# Side-chain substitutions in a minibinder against a Lactobacillales helix-turn-helix protein

An asparagine in a helix of the target, a helix-turn-helix family protein from Lactobacillales, is the focus of this site. Four residues of the starting 76-residue minibinder touch it, two of them through backbone hydrogen bonds. All structures and binding outcomes here are computed, not measured.

Target sequence: MRNNDEIIDILNKLKEEKGLSLSELARRVNMAKSALSRYFNKTRQFPLNRVEDFADVLGVSSEFILGFDSNSKAIDITTIYNELEPPRQKVVYKFAERQLQEQNEKPKVVQLPIIEDDKEIEILSGHESAAGFAILGDDSNMTSTVMKASKVPNGADEVVEIKGNSMEPLIMNGEQVFIRHQPSVENGEIAIVAIIDDGITCKKVYYDDAEGTVTLESVNDDYEDMVFPVEDIRIIGKVLGK

Starting binder: SELRRFSDEEILFYYRLIDRQLKRLLPPGVEYEINATPDGYMRVLIDEKNGRRKFPEVRRFMRRHYGVAVNLYRAQ

Backbone model:
């Protein structure tokens, strides 16, 4: 990876090759000229989260600007694979093929037009959530399952089975809910939430920015609200429906 | 919740992920910069123009889940 001095040197070189002034570059990347000047004078470190904007304007990849060699270090999986016996090679190959297929289907295949054919699609499954109790889980245990497309809401990333009664009568024990993976929700929305050192639960979520807390509210009035510091929870996904 | 040291490949992955998270966690119009030290520590610099908001939940989230420091500054 290039250091800051090297990043600025390559950016300046690319700017000169395009015949752009500093003012014109700033305009094209939607940045104040004074801010760009501080980066180019090396009096302020270049912000990594702006590298794509410069890459687009200068006609190169972000990896090129940052100094990553796209050709190096690609051989590790190949070396390991070639040392495997043929039956193990086949297992690895089928796993990789499935991963590539899943990657390619998410953005394009799950759109549907007409529901005359109730086609089956793959959706992630692997989280269980206790509506009354937290269940510890992580993303490394996720698998895929197949469901008919008409049963899967648009934008669903995972199906989760709810355990317990704290979301009754809205979500009953043993019911499955569809979630969209996202890092946050709006106040009053229902989410699958990971609680540090406790596990995974399904609750209504309320943020209190002034106190730095999150309230996890049960729909079932027999259950008390839980309040956590915001840093103790992770939103796994927003509940879209059943 | 200690600060994490990142490899070069990890920086390439995490600056994009951190940028996505900050876009969802911060109010619209809050400017920020993501950078890394030569030692491999990543940080977020938030430009809160009014100085009124401290974003303690975002600072704790980034520290705990990513090992990334979040600092506040004012751009001139």
């Amino acid at each position: 990876m290039r250091n800051n001095d090297e990043i600025i040197d390559i950016l300046n070189k690319l700017k000169e090759e395009k015949g752009l002034s500093l003012s014109e570059l700033a305009r094209r990347v939607n940045m104040a000229k004074s801010a760009l000047s501080r980066y180019f004078n090396k009096t302020r470190q270049f912000p990594l989260n702006r590298v794509e904007d410069f890459a687009d304007v200068l006609g190169v990849s972000s990896e090129f600007i940052l100094g990553f060699d796209s050709n190096s270090k690609a051989i590790d999986i190949t070396t390991i694979y070639n040392e495997l016996e043929p039956p193990r090679q086949k297992v690895v190959y089928k796993f990789a093929e499935r991963q590539l297929q899943e990657q390619n289907e998410k953005p394009k295949v799950v759109q549907l037009p007409i529901i005359e054919d109730d086609k089956e699609i793959e959706i992630l499954s692997g989280h269980e959530s206790a509506a009354g109790f937290a269940i510890l889980g992580d993303d490394s245990n996720m698998t895929s399952t197949v469901m008919k497309a008409s049963k899967v809401p648009n934008g669903a990333d995972e199906v989760v089975e709810i355990k317990g009664n704290s979301m009754e009568p809205l979500i009953m024990n043993g019911e499955q809910v569809f979630i969209r993976h996202q890092p946050s929700v709006e106040n009053g929305e229902i989410a699958i939430v990971a609680i540090i050192d406790d596990g995974i639960t399904c609750k209504k979520v309320y943020y209190d920015d002034a106190e730095g807390t999150v309230t996890l509210e049960s729909v079932n009035d027999d259950y008390e609200d839980m309040v956590f510091p915001v840093e103790d929870i992770r939103i796994i996904g927003k509940v879209l429906g059943k | 919740s200690e600060l994490r040291r990142f490899s070069d490949e990890e920086i390439l992955f995490y600056y994009r992920l951190i940028d996505r998270q900050l876009k969802r966690l911060l109010p619209p119009g809050v400017e920020y910069e993501i950078n890394a030290t030569p030692d491999g520590y990543m940080r977020v610099l938030i430009d809160e123009k009014n100085g009124r908001r401290k974003f303690p939940e975002v600072r704790r989230f980034m520290r705990r889940h990513y090992g990334v420091a979040v600092n506040l500054y004012r751009a001139q």

That asparagine is Asn49. The binder's first strand runs past it and the neighboring Arg44, Gln45 and Pro47, while its first helix covers target Met1, Leu48, Val51, Leu66 and Phe68. Each mutant is compared with the parent sequence, meaning the best design up to that point.

## 1. Y15T and D19H

With Y15T and D19H, the binder is predicted to underperform the parent sequence. In the binder's first helix, Tyr15 packs against target Leu48, Asn49, Val51 and Leu66, but the smaller threonine reaches only the first two. His19 touches Asn49 as Asp19 does. Reduced hydrophobic cover is a plausible cause, although the pose shifts and neither substitution is isolated.

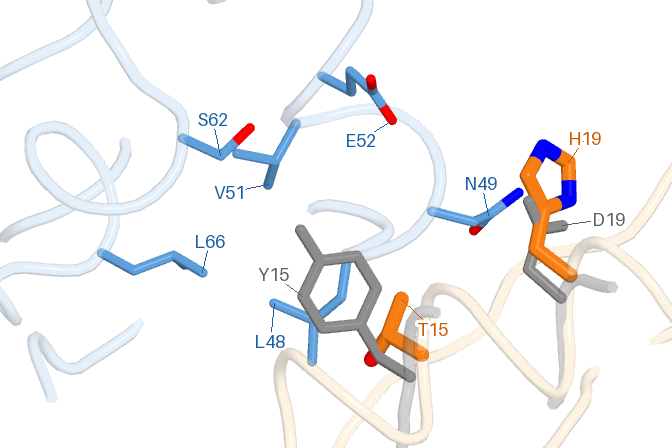
Y15T and D19H near target Leu48, Asn49, Val51 and Leu66, with old side chains gray, new ones orange and target residues blue. Each close-up shows one of several predicted models, with close polar atoms joined by dashes; the text follows the consensus of the predictions, so the two can differ.

## 2. E9R and E33D

Predicted binding under E9R and E33D is improved. On the binder's first strand, the shorter Asp33 keeps the glutamate's hydrogen bond to target Tyr39, salt bridge with Arg44 and packing on Pro47, though it no longer packs on Tyr39 or Arg44. Position 9, in the first helix, grazes target Phe68 before and after, and the arginine also brushes Ile80. The pose shifts, and binder Tyr73 loses its hydrogen bond to Arg44. These contacts do not explain the gain or assign it to either substitution. Both enter the parent sequence.

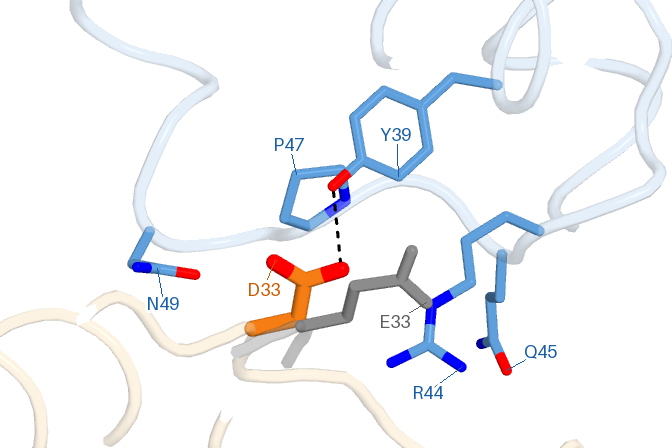
E33D beside target Tyr39, Arg44 and Pro47.

## 3. L17I and H65R

As for L17I and H65R, the modelled binder ends up binding about as well as before. Position 17, in the first helix, has no consistent target contact with either side chain. In the second helix, the backbone hydrogen bond from His65 to target Arg88 disappears, and binder Tyr15 leaves Leu66 as the pose shifts. These losses carry no evident net cost, and the parent sequence is retained.

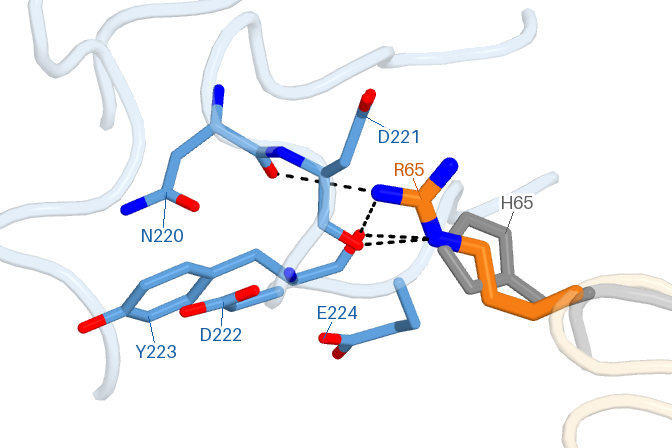
H65R near target Asn220 to Glu224, with the parent overlaid on the mutant's pose.

## 4. D19L and F61R

The D19L and F61R mutant is predicted to engage the target far less strongly than the parent sequence does. Leu19 still packs on target Asn49, and position 61 in the second helix makes no stable target contact as either residue. The binder nevertheless adopts a different pose. A nonpolar group beside the Asn49 amide, or a charge replacing an aromatic ring, could be responsible, but the contacts do not settle it.

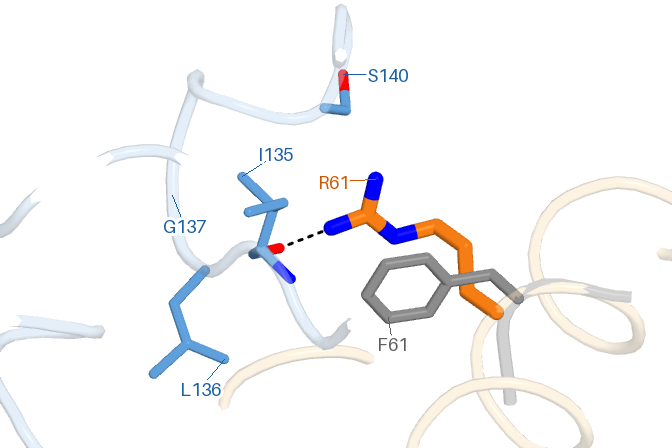
F61R near target Ile135, Leu136 and Ser140, with the parent overlaid on the mutant's pose.

## 5. I34K and A75S

For I34K and A75S, computed binding deteriorates sharply, and no reliable pose emerges. In the parent sequence, Ile34 on the first strand forms backbone hydrogen bonds with target Leu48 and Asn49 and packs against Asn49, whereas loop residue Ala75 has no regular contact. Lysine could make the same backbone bonds, so the inference is that a flexible, charged side chain holds this strand in place less well than isoleucine. A contribution from A75S cannot be excluded.

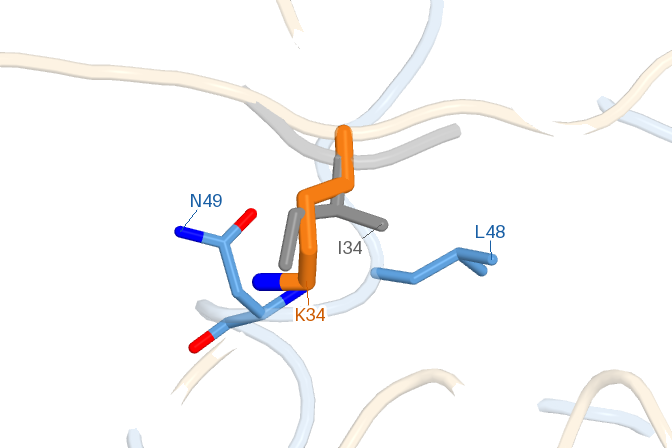
I34K beside target Leu48 and Asn49, with the mutant overlaid on the parent's pose.

## 6. R4E

Carrying R4E, the binder falls short of the parent sequence in the prediction. Arg4, in a loop near the binder's N-terminus, lies close to the like-charged target Arg88. Glutamate removes that apparent repulsion but finds no partner, and in the shifted pose binder Asp47 gains a salt bridge with target Arg44. Both changes look favorable, leaving the decline unexplained.

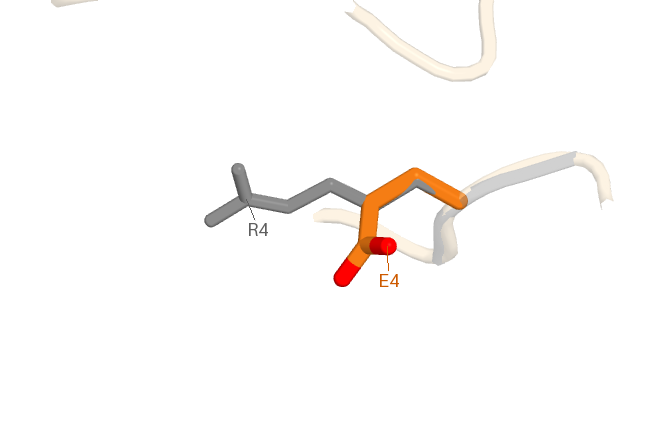
R4E, with the parent overlaid on the mutant's pose and no target residue near enough to draw.

## 7. D8E and R43Q

Binding under D8E and R43Q is predicted to be impaired. In the first helix, Glu8 reproduces the aspartate's hydrogen bond to the backbone of target Met1 and its packing on Met1 and Phe68. On the second strand, the shorter, neutral Gln43 loses the arginine's hydrogen bond to target Gln45. The pose shifts, and binder Tyr73 regains its bond to Arg44. The missing Gln45 bond may matter, though D8E could share the cost.

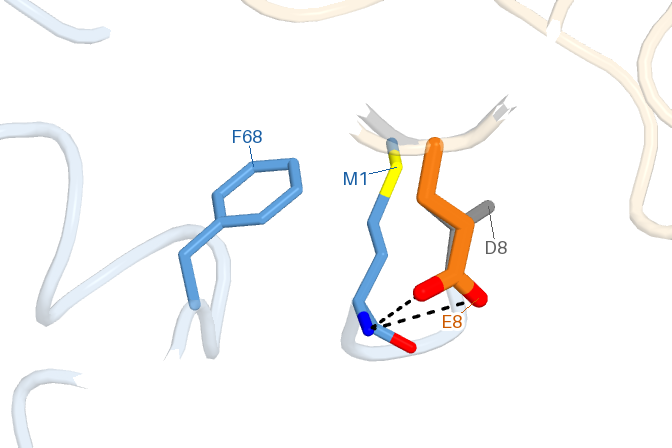
D8E beside target Met1 and Phe68, with the parent overlaid on the mutant's pose.

## 8. R24K

With R24K, expected binding ends up about where it was. The substitution conserves a positive charge in the first helix, and neither side chain holds a lasting target contact at this stage. The pose differs with no predicted benefit, and Arg24 stays in the parent sequence.

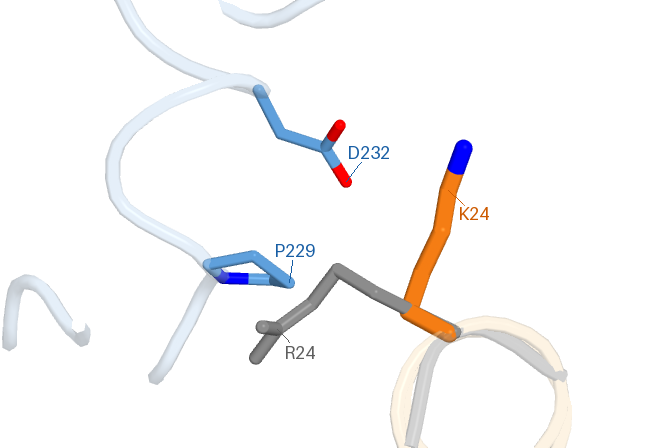
R24K near target Pro229 and Asp232, with the parent overlaid on the mutant's pose.

## 9. R74D

The R74D mutant is predicted to engage the target more strongly than the parent sequence does. Position 74, in the binder's C-terminal loop, has no persistent target contact before or after the charge reversal. As the pose shifts, target Arg44 exchanges its salt bridge with binder Asp33 for one with Asp47. The benefit is presumably indirect, and this new bridge is unlikely to be the whole explanation, since it also appears with R4E. R74D joins the parent sequence.

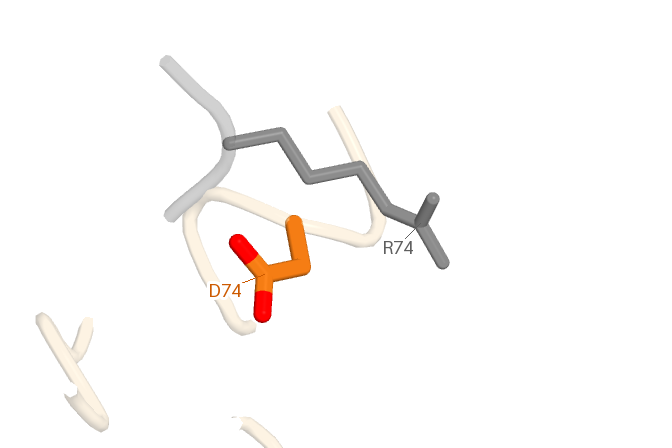
R74D, with the parent overlaid on the mutant's pose and no target residue near enough to draw.

## 10. D8Q

For D8Q, modelled binding deteriorates relative to the new parent sequence. Gln8 keeps the hydrogen bond to the target Met1 backbone and the packing on Met1 and Phe68. However, the pose shifts and distant contacts break: binder Tyr14 with target Leu124, Gln21 with Asp157, and Phe61 with Gln182. Both replacements for Asp8 are longer, suggesting that the short side chain helps position the helix.

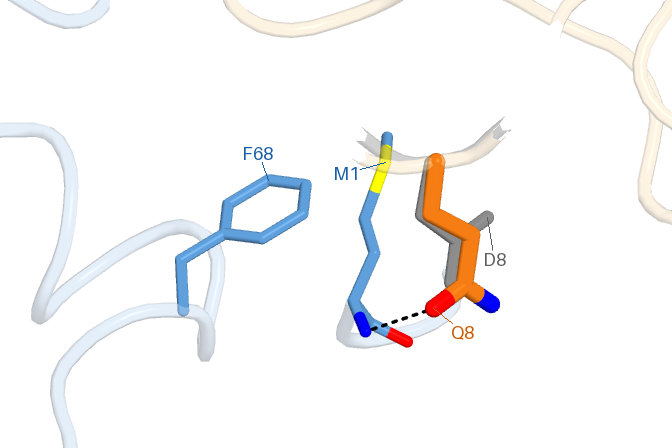
D8Q beside target Met1 and Phe68, with the parent overlaid on the mutant's pose.

## 11. L12N and R63H

With L12N and R63H, the binder is expected to underperform the parent sequence. Asn12 in the first helix still touches target Phe68, but a polar amide probably suits that ring less well than leucine. Position 63, in the second helix, stays clear of the target. In the shifted pose, binder Arg43 and Asp47 lose their bonds to Gln45 and Arg44, while Asp33 bridges to Arg44 and Asn35 bonds to the target Phe46 backbone. The substitutions' separate effects are unknown.

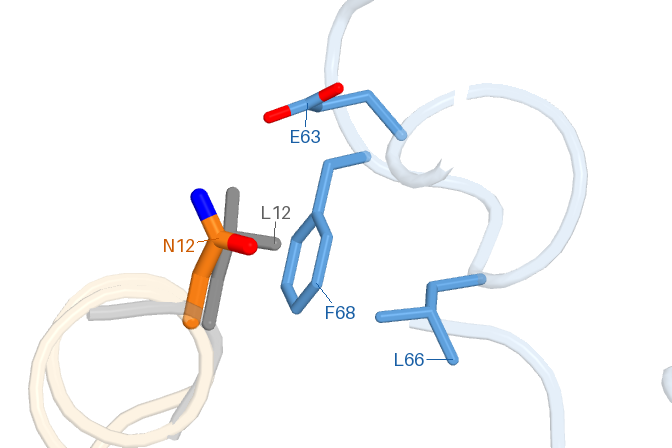
L12N near target Glu63, Leu66 and Phe68, with the parent overlaid on the mutant's pose.

## 12. F13M and Y15F

Computed binding under F13M and Y15F is impaired. Phe15 retains all of the tyrosine's packing partners despite lacking the hydroxyl. Nearby in the same helix, Phe13 rests on target Glu122 and Ser144, whereas the flexible methionine moves to Met142 and Thr143. Binder Asp33 also regains its Arg44 salt bridge. The relocated packing is the more visible difference, but a role for the hydroxyl remains possible.

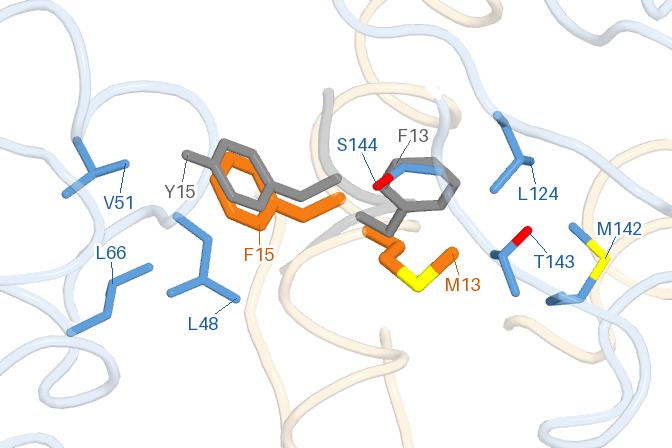
F13M and Y15F near target Leu48, Val51, Leu66, Met142, Thr143 and Ser144.

## 13. D47E

As for D47E, the binder is predicted to end up binding worse. Asp47, in a binder loop, forms a salt bridge with target Arg44 that the longer glutamate fails to make, suggesting that charge alone is insufficient. New bridges from binder Asp33 to Arg44 and from Arg9 to Glu122 do not compensate. Binder Arg24 also switches its hydrogen bond from the backbone of target His181 to that of Gly155.

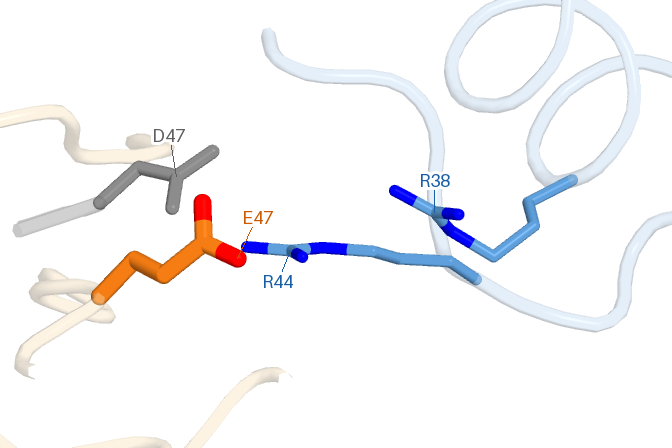
D47E near target Arg38 and Arg44.

## 14. D47N

The D47N mutant engages the target less strongly than the parent sequence in the model. Asparagine matches aspartate in size but lacks its charge, and it only grazes target Arg44 in a different pose. Together with D47E, this suggests that the position needs both a negative charge and a short reach.

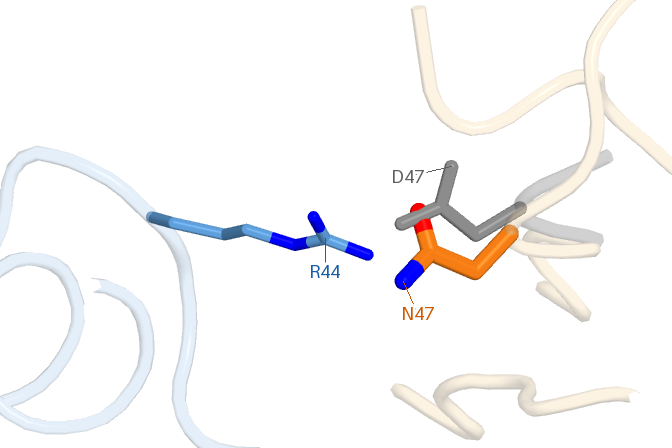
D47N near target Arg44, with the parent overlaid on the mutant's pose.

## 15. R43K and R64L

For R43K and R64L, predicted binding deteriorates. Leu64 in the second helix keeps the packing on target Arg234 and removes a close pairing of like charges. Lys43, although still positive, loses the hydrogen bond to target Gln45, as glutamine does. Elsewhere, binder Phe13 gains Ile123, Asp33 bridges to Arg44, and Arg24 moves from His181 to Gly155. Arginine's guanidinium group may be what holds Gln45, but neither position 43 substitution is tested alone.

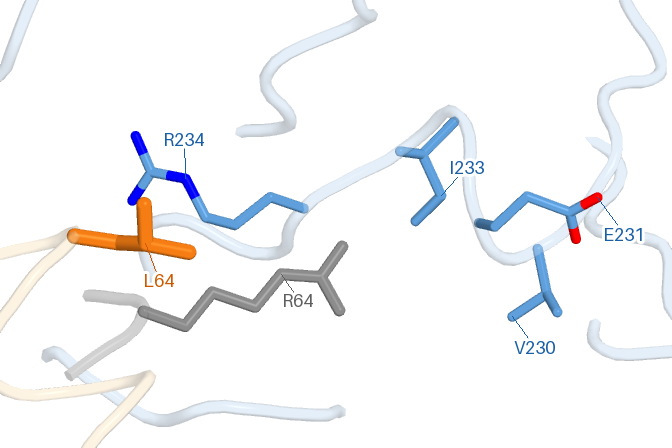
R64L near target Val230, Glu231, Ile233 and Arg234.

## What the predictions favor

The best design carries E9R, E33D and R74D. It is predicted to bind far better than the starting binder, with a confidently modelled interface.

Final binder: SELRRFSDREILFYYRLIDRQLKRLLPPGVEYDINATPDGYMRVLIDEKNGRRKFPEVRRFMRRHYGVAVNLYDAQ

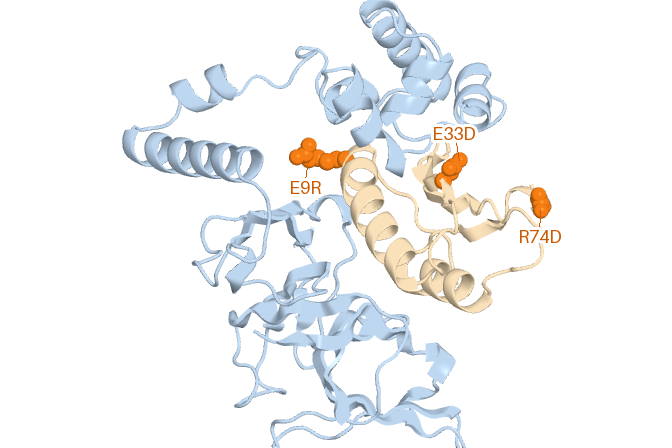
The final complex, with the target pale blue, the binder pale orange and side chains that differ from the start as orange spheres.

The predictions favor a binder strand whose backbone bonds to target Gln45, Leu48 and Asn49, with a branched hydrophobic residue at binder position 34. Alongside it, the first helix supplies a large aromatic at 15 for Leu48, Val51 and Leu66, leucine at 12 for Phe68, and a short acid at 8 for Met1. Binder Arg16, never varied, pairs with Glu52 and Glu63. The target's polar edge suits aspartate at 47 for Arg44, an acid at 33 for Tyr39 and probably arginine at 43 for Gln45.

The final model also covers a second patch. Binder Phe13 packs on target Glu122 and Ser144, Tyr14 and Leu17 on Leu124, and Phe61 on His181 to Pro183, while Arg20, Gln21 and Arg24 bond to Asp157. Contacts here vary between poses and are less certain.

The predictions most clearly disfavor lengthening or neutralizing Asp47, replacing Asp8 with glutamine, and reversing the charge of Arg4. Paired substitutions also caution against a charge at 34 or 61, leucine at 19, a small side chain at 15 and a polar one at 12.